A binder for this site has to cover a largely nonpolar helical surface, made of leucine, alanine and tyrosine side chains, while accommodating the aspartate, glutamates and lysine around it. The target is a DUF5333 domain-containing protein from Tateyamaria, possibly one domain of it, and the binder is a nanobody. All structures and changes in binding here are computed, and none has been checked by experiment.

Target sequence: MRAMTMTMALILSLSAGAISAKPHLRDVPEVDGTLLAVGIADEIRKNCPAISARMVKALGVVRAVGARARALGYSDAEIDAYRKSDTEKARLRAQRDAYLAEAGATPGASDGYCRLGREEIEKGGQVGALLRMN

Starting nanobody: DVQLQESGGGLVQAGGSLRLSCAASGSLSFRGLAGWWRQAPGKEREFVARILNELITSLADSVKGRFTISIDSAENTLALQMNRLKPEDTAVYYCFAIEDGRYWGQGTQVTVSS

In silico complex, binder last:
């Protein structure tokens, strides 16, 4: 008498939660906002003789952005595409310039840059952390 | 078309709190520079608060310690929390956002009674 072993195929319904695409790097505040802060600080130090960049810190922050993006699960290809994108560079420059203009720092008006730089240093946020008074 | 719409204004006693919201529609978001200006009767429009990329914030000296600006990216809204309101805070409050151009809301009235 052959016993027919009915192997019950266990259908594992993987309740993988709906896979949300991770956001584009431009929508990751820790990455995109850090680049904006570096860009704002660089424009301030270029346009205000009384203010210097903290160059070692700024360089470290720029290098760390790529490493942080990898830690958040972004591939080298995604990071490279973001870093090299002319569209993203133009957007970041436009937002940097909007921040400066809104704060009264416009081309040819170093007083506006110096006032903003002092305010950013006193505030101690991401921009100010990259700057120091001379 | 892209629009900004403020809400949450009203009448409140001095010392009270209000939370203003600014909702963006169309393709507009608060990923760029956004913020609040206000205009009291007979005065020029004055800066209140700005925020860039959820992280870089600035507040006018007159509201530091009392007002907080924030973005809710999931709801695509900009908020202004106003605590310890004073009669001097009475104004029409306008949100703004900057992406491919500058966008303004229509304004919401805030009235602080003594």
């Amino acid at each position: 008498m052959r016993a027919m072993t009915m192997t019950m195929a266990l259908i594992l319904s993987l309740s993988a939660g709906a896979i949300s695409a991770k956001p584009h790097l431009r929508d990751v505040p820790e990455v995109d906002g850090t680049l904006l802060a570096v860009g704002i600080a660089d424009e301030i130090r270029k346009n205000c003789p009384a203010i210097s960049a903290r160059m070692v810190k700024a360089l470290g922050v720029v290098r760390a952005v790529g490493a942080r993006a990898r830690a958040l699960g972004y591939s080298d290809a995604e990071i490279d595409a973001y870093r090299k994108s002319d569209t993203e560079k133009a957007r970041l420059r436009a937002q940097r310039d909007a921040y400066l203009a809104e704060a009264g720092a416009t081309p040819g008006a170093s007083d506006g840059y110096c006032r903003l730089g002092r305010e950013e240093i006193e505030k101690g946020g991401q921009v100010g952390a990259l700057l120091r008074m001379n | 078309d892209v629009q900004l719409q403020e809400s949450g204004g009203g009448l409140v006693q001095a010392g009270g709190s209000l939370r203003l919201s600014c909702a963006a529609s169309g393709s507009l978001s608060f990923r760029g520079l956004a913020g609040w200006w206000r205009q009291a009767p007979g005065k020029e429009r004055e800066f209140v608060a700005r925020i860039l990329n959820e992280l870089i914030t600035s507040l006018a000296d007159s509201v530091k310690g009392r007002f907080t600006i924030s973005i809710d990216s999931a709801e695509n809204t900009l908020a202004l929390q106003m605590n310890r309101l004073k009669p001097e805070d009475t104004a029409v409050y306008y949100c703004f956002a900057i992406e491919d151009g500058r966008y303004w809301g229509q304004g919401t009235q805030v009235t602080v009674s003594s």

Numbering runs sequentially along each chain, without an antibody scheme. Mutations are always in the nanobody, and target residues are labelled as such. Each design is made from, and compared with, the best so far, called the parent.

## Design 1

Ser29Asn, Thr57Ile and Arg102Lys together are predicted to boost binding. In CDR3, Lys102 keeps the arginine's salt bridge to target Glu102. Position 29 in CDR1 has no stable contact before or after. In CDR2, position 57 loses its backbone hydrogen bond to target Lys123, while neighbouring Ser58 gains a hydrogen bond to target Tyr99. That exchange may help, but no single mutation can be credited. This design becomes the parent.

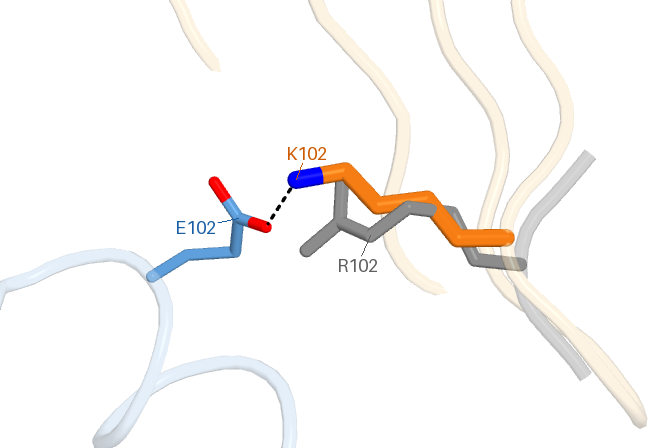
Arg102Lys beside target Glu102, with the old side chain gray, the new one orange and target residues blue. These views use one predicted model apiece and draw its polar contacts as dashes; the text goes by what most predictions agree on, which may be fewer bonds.

## Design 2

Leu33Phe, Leu59Asn and Ile98Val are predicted to weaken binding sharply, and no reliable complex emerges. In the parent, CDR1's Leu33 lies against target Ala98, Tyr99 and Glu102, CDR3's Ile98 also meets target Ala98, and Leu59 has no lasting contact. A rigid phenyl ring may fit poorly in the leucine's place. The parent stays.

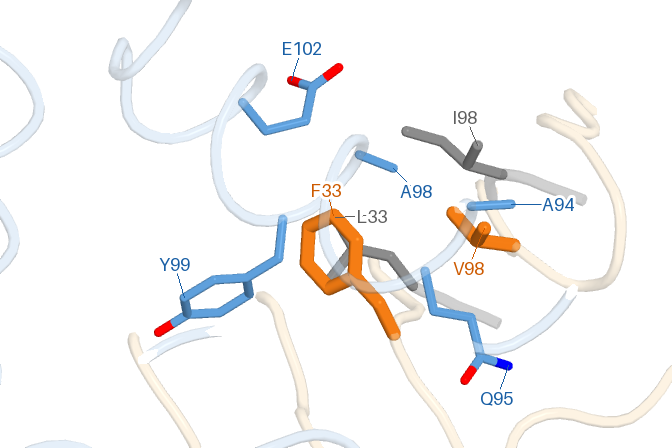
Leu33Phe and Ile98Val near target Gln95, Ala98, Tyr99 and Glu102.

## Design 3

The combination of Arg31Tyr, Leu33Lys and Leu55Trp is predicted to be strongly deleterious. The binding mode becomes uncertain. Tyrosine cannot reproduce the salt bridge from CDR1's Arg31 to target Asp27, lysine brings charge to Leu33's packing site, and tryptophan adds bulk where CDR2's Leu55 meets target Gly33. Any of these could be responsible, and none is kept.

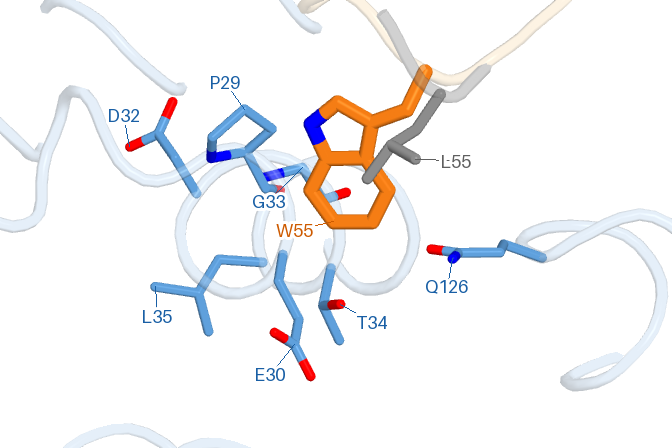
Leu55Trp, laid onto the parent's pose, near target Pro29, Glu30, Gly33 and Gln126.

## Design 4

Glu54Gln, Leu55Phe and Ser58Thr, all in CDR2, are predicted to strengthen binding. Where leucine reached only target Gly33, Phe55 also covers target Pro29, Glu30 and Gln126, and its backbone hydrogen-bonds to that glutamine. Glycine's lack of a side chain plausibly leaves room for a flat ring. Thr58 keeps the bond to target Tyr99 and adds one to target Lys123. Gln54 still rests on target Pro29, shedding a negative charge near an acidic patch. Asn53 loses touch with target Gly33. All three mutations carry forward.

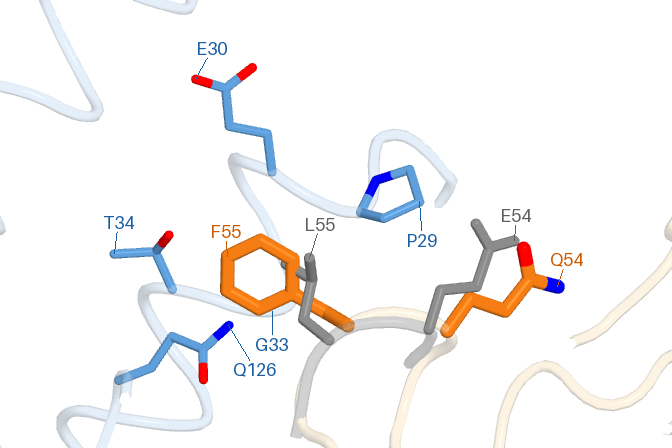
Leu55Phe and Glu54Gln beside target Pro29, Glu30, Gly33 and Gln126.

## Design 5

With Arg31Glu and Phe55Tyr, binding is predicted to diminish greatly. Glu31 retains a backbone hydrogen bond to target Gln95 but loses the salt bridge and packing with target Asp27. Tyr55 covers the same surface as phenylalanine, trading the backbone bond to target Gln126 for a hydrogen bond to target Thr34, and Leu52 gains contact with target Gln95. Placing one carboxylate near another seems the likelier cause, though it is not isolated. The parent stands.

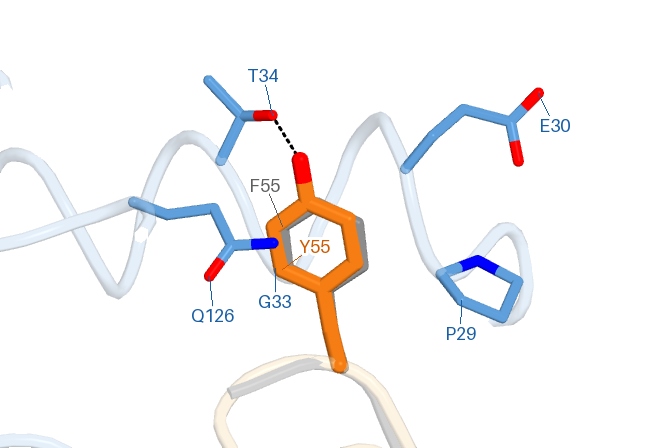
Phe55Tyr among target Pro29, Glu30, Gly33, Thr34 and Gln126.

## Design 6

Arg31Pro with Ile57Leu is predicted to weaken binding. The parent's Ile57 now has a backbone hydrogen bond to target Lys123, which leucine preserves. Pro31, however, gives up the interactions with target Asp27 and Gln95, suggesting that the cost lies there. Both mutations are dropped.

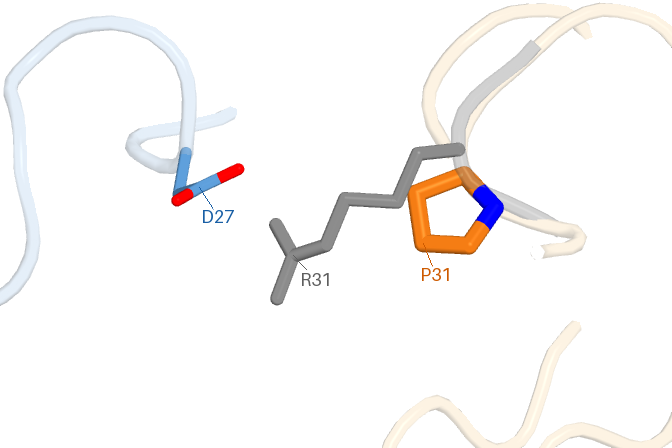
Arg31Pro beside target Asp27.

## Design 7

Leu33Phe, Asn53Val and Phe55Ile are predicted to diminish binding severely, leaving the nanobody without a dependable placement. Valine cannot make Asn53's side-chain interactions with an acid such as target Asp32, its hydrogen-bond partner in the parent, and isoleucine lacks Phe55's flat face. Leu33Phe is shared with design 2, which raises suspicion of it without proving the case. The parent is retained.

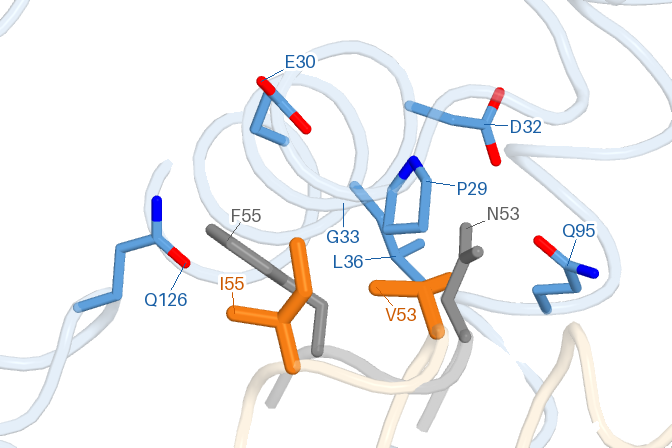
Asn53Val and Phe55Ile near target Pro29, Asp32, Gly33, Leu36 and Gln126.

## Design 8

A large loss of binding is predicted for Ile56Trp, Ile57Asn and Phe96Tyr. No trustworthy structure is available to explain it. In the parent, CDR2's Ile56 nestles against target Leu36, Ala37 and Tyr99, a nonpolar spot that tryptophan may overfill. The other mutations add polarity at the backbone link to target Lys123 and where CDR3's Phe96 leans on target Glu102. The design is set aside.

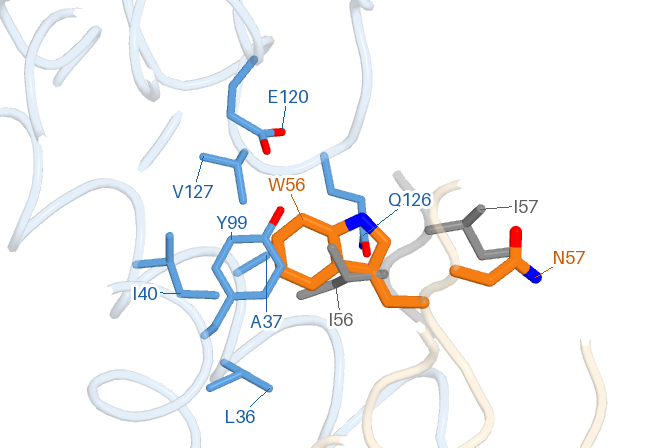
Ile56Trp and Ile57Asn near target Leu36, Ala37, Ile40, Tyr99 and Val127.

## Design 9

Leu33Tyr, Arg50Lys and Asn53Tyr are predicted to be highly deleterious, and the docking is unresolved. Large rings replace Leu33 and Asn53, both already in contact with the target, so crowding is plausible. Lysine keeps the charge of CDR2's Arg50 but lacks its flat guanidinium group, which may matter against target Tyr99 and Ala103. The parent is unchanged.

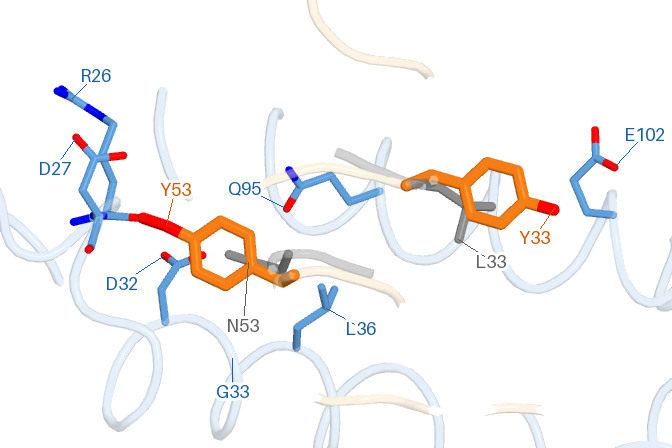
Asn53Tyr and Leu33Tyr near target Asp32, Leu36, Gln95 and Glu102.

## Design 10

Gln54Phe, Ile57Tyr and Ile98Ser are predicted to weaken binding markedly. The model settles on no clear arrangement. In the parent, Gln54 touches target Pro29, Ile57 bonds through its backbone, and Ile98 only grazes target Ala98 and Glu102. These modest contacts do not explain so large an effect. Nothing carries forward.

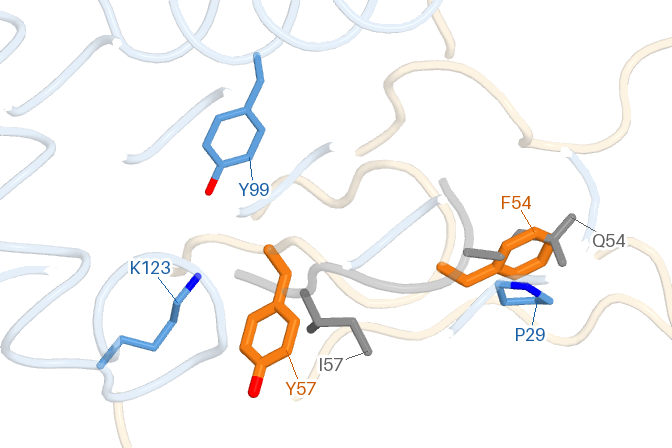
Ile57Tyr and Gln54Phe with target Pro29, Tyr99 and Lys123.

## Design 11

Asn53Gly with Ile98Val is predicted to be beneficial. Gly53 surrenders the hydrogen bond to target Asp32 and merely brushes target Pro29 and Leu36, while Arg31 loses its backbone bond to target Gln95. Meanwhile the shorter Val98 seats against target Ala98, and framework Trp37 gains packing on target Glu102. Smaller residues may let the surfaces settle together, with glycine perhaps easing the CDR2 turn. This becomes the parent.

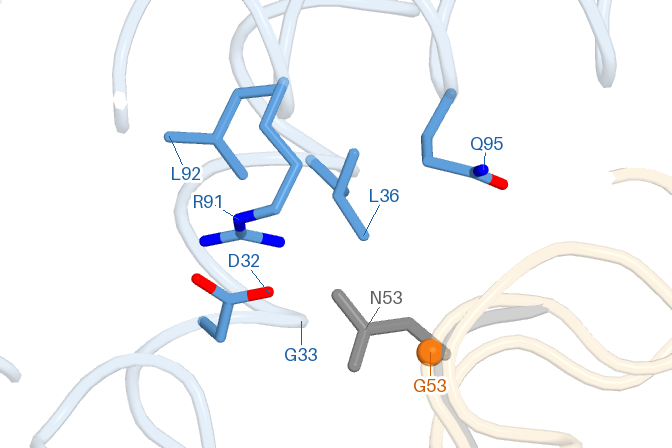
Asn53Gly near target Asp32, Gly33, Leu36 and Gln95.

## Design 12

Gly53Asn, Phe55Leu and Thr58Ser, each a return to the starting residue, are predicted to diminish binding. Asn53 regains its bond to target Asp32 and packs against target Asp32, Gly33 and Leu36. Ser58 keeps threonine's hydrogen bonds. Leu55 retreats to target Gly33 alone, losing the ring's wider coverage and the backbone bond to target Gln126. The restored asparagine contacts evidently do not make this combination favorable, and the parent stays.

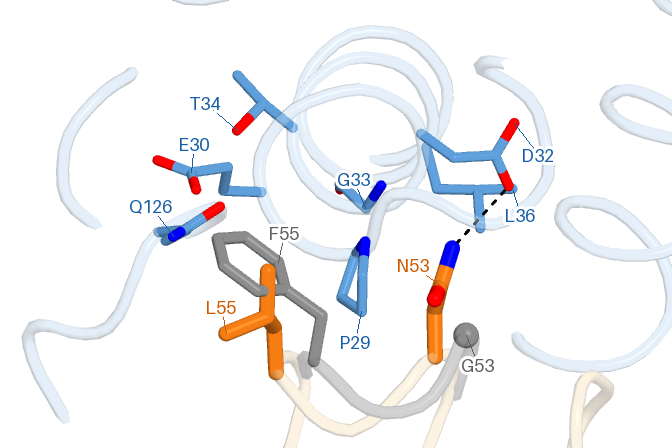
Phe55Leu and Gly53Asn near target Pro29, Asp32, Gly33, Leu36 and Gln126.

## Design 13

Gly32Ser, Leu52Val and Val98Ile are predicted to be very deleterious, with no credible bound geometry. Valine may be too short to match the reach of CDR2's Leu52 to target Leu36 and Tyr99. Serine adds a side chain where CDR1's Gly32 skims target Gln95. Earlier parents accommodated Ile98, making the other mutations likelier causes. All are discarded.

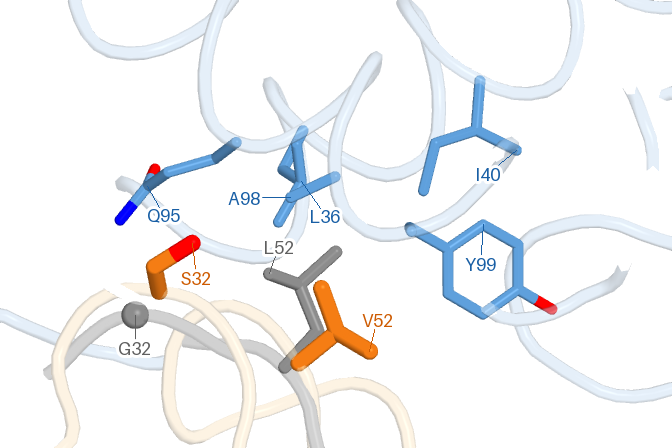
Leu52Val and Gly32Ser near target Leu36, Gln95 and Tyr99.

## Design 14

Arg31Lys with Phe55Leu is predicted to be roughly neutral. Lys31 preserves the packing and salt bridge with target Asp27. Leu55 touches target Gly33 and Gln126 but loses target Pro29, Glu30 and the backbone bond, while Val98 gains a backbone bond to target Gln95. The ring thus appears dispensable in this setting, which cautions against blaming design 12 on Phe55Leu alone. The parent is kept.

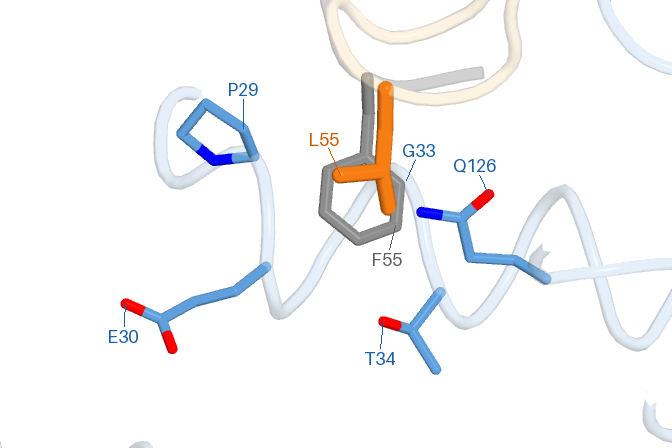
Phe55Leu beside target Pro29, Glu30, Gly33 and Gln126.

## Design 15

Arg31Lys, Leu33Val and Phe55Ser are predicted to weaken binding drastically, and the complex is poorly defined. Lys31 is tolerated in design 14, so suspicion falls on the others. Valine shortens Leu33, which in this parent packs against target Ala98, Tyr99 and Glu102 and bonds through its backbone to target Gln95. Serine removes most of position 55's nonpolar surface. The parent remains.

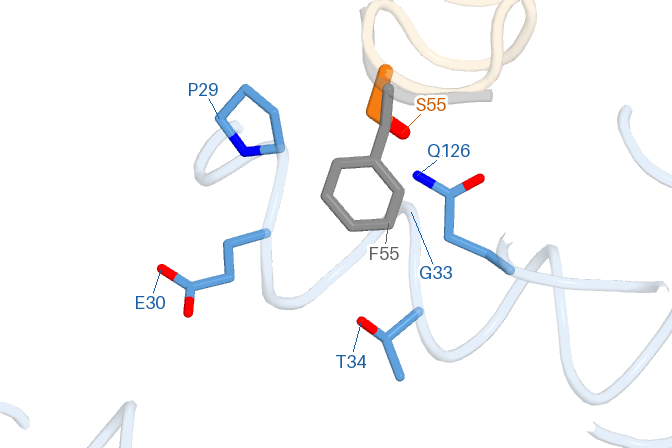
Phe55Ser, laid onto the parent's pose, near target Pro29, Glu30, Gly33 and Gln126.

## Design 16

For Arg31Ser, Gly32Arg and Phe96Leu, binding is predicted to diminish steeply. The nanobody's position cannot be assigned with confidence. Shifting the arginine along by one residue need not preserve its bridge to target Asp27 and may crowd target Gln95. Leucine also removes the ring lying on target Glu102. These mutations are not adopted.

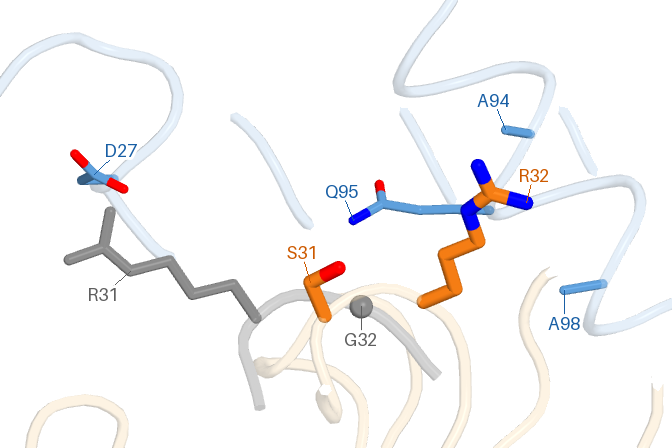
Arg31Ser and Gly32Arg near target Asp27, Ala94, Gln95 and Ala98.

## What the predictions favor

Design 11 is the best overall, with a well-defined modelled interface and much stronger predicted binding than the start. It carries Ser29Asn, Asn53Gly, Glu54Gln, Leu55Phe, Thr57Ile, Ser58Thr, Ile98Val and Arg102Lys.

Final nanobody: DVQLQESGGGLVQAGGSLRLSCAASGSLNFRGLAGWWRQAPGKEREFVARILGQFIITLADSVKGRFTISIDSAENTLALQMNRLKPEDTAVYYCFAVEDGKYWGQGTQVTVSS

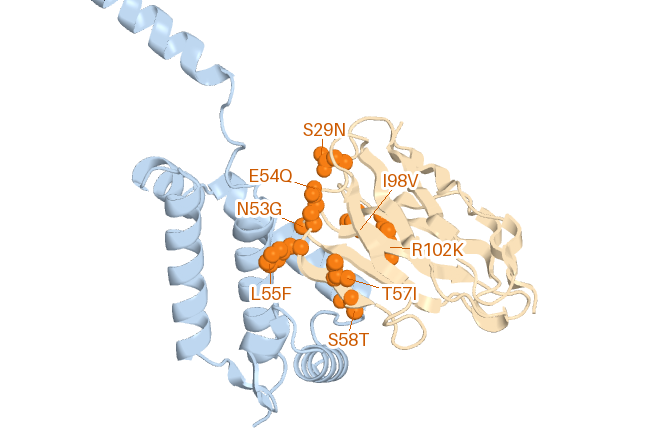
The final complex, with the target pale blue, the nanobody pale orange and side chains that differ from the start as orange spheres.

The predictions favor a nonpolar centre of closely matched size: Leu33, Leu52, Ile56 and Val98 over target Leu36, Ala37, Ala98 and Tyr99, with Arg50 against target Tyr99 and Ala103. Around it they favor arginine or lysine at 31 for target Asp27, and a positive charge at 102 joining Trp37 and Phe96 at target Glu102. In CDR2 they favor glycine at 53, a hydrophobic residue at 55 over target Gly33 (phenylalanine, or leucine in some settings), and a small hydroxyl side chain at 58 for target Tyr99 and Lys123.

They disfavor removing or reversing the charge at 31, replacing Leu33, shortening Leu52, and adding bulk at 32, 53 or 56. Because every design changes several residues, these preferences are inferences from combinations.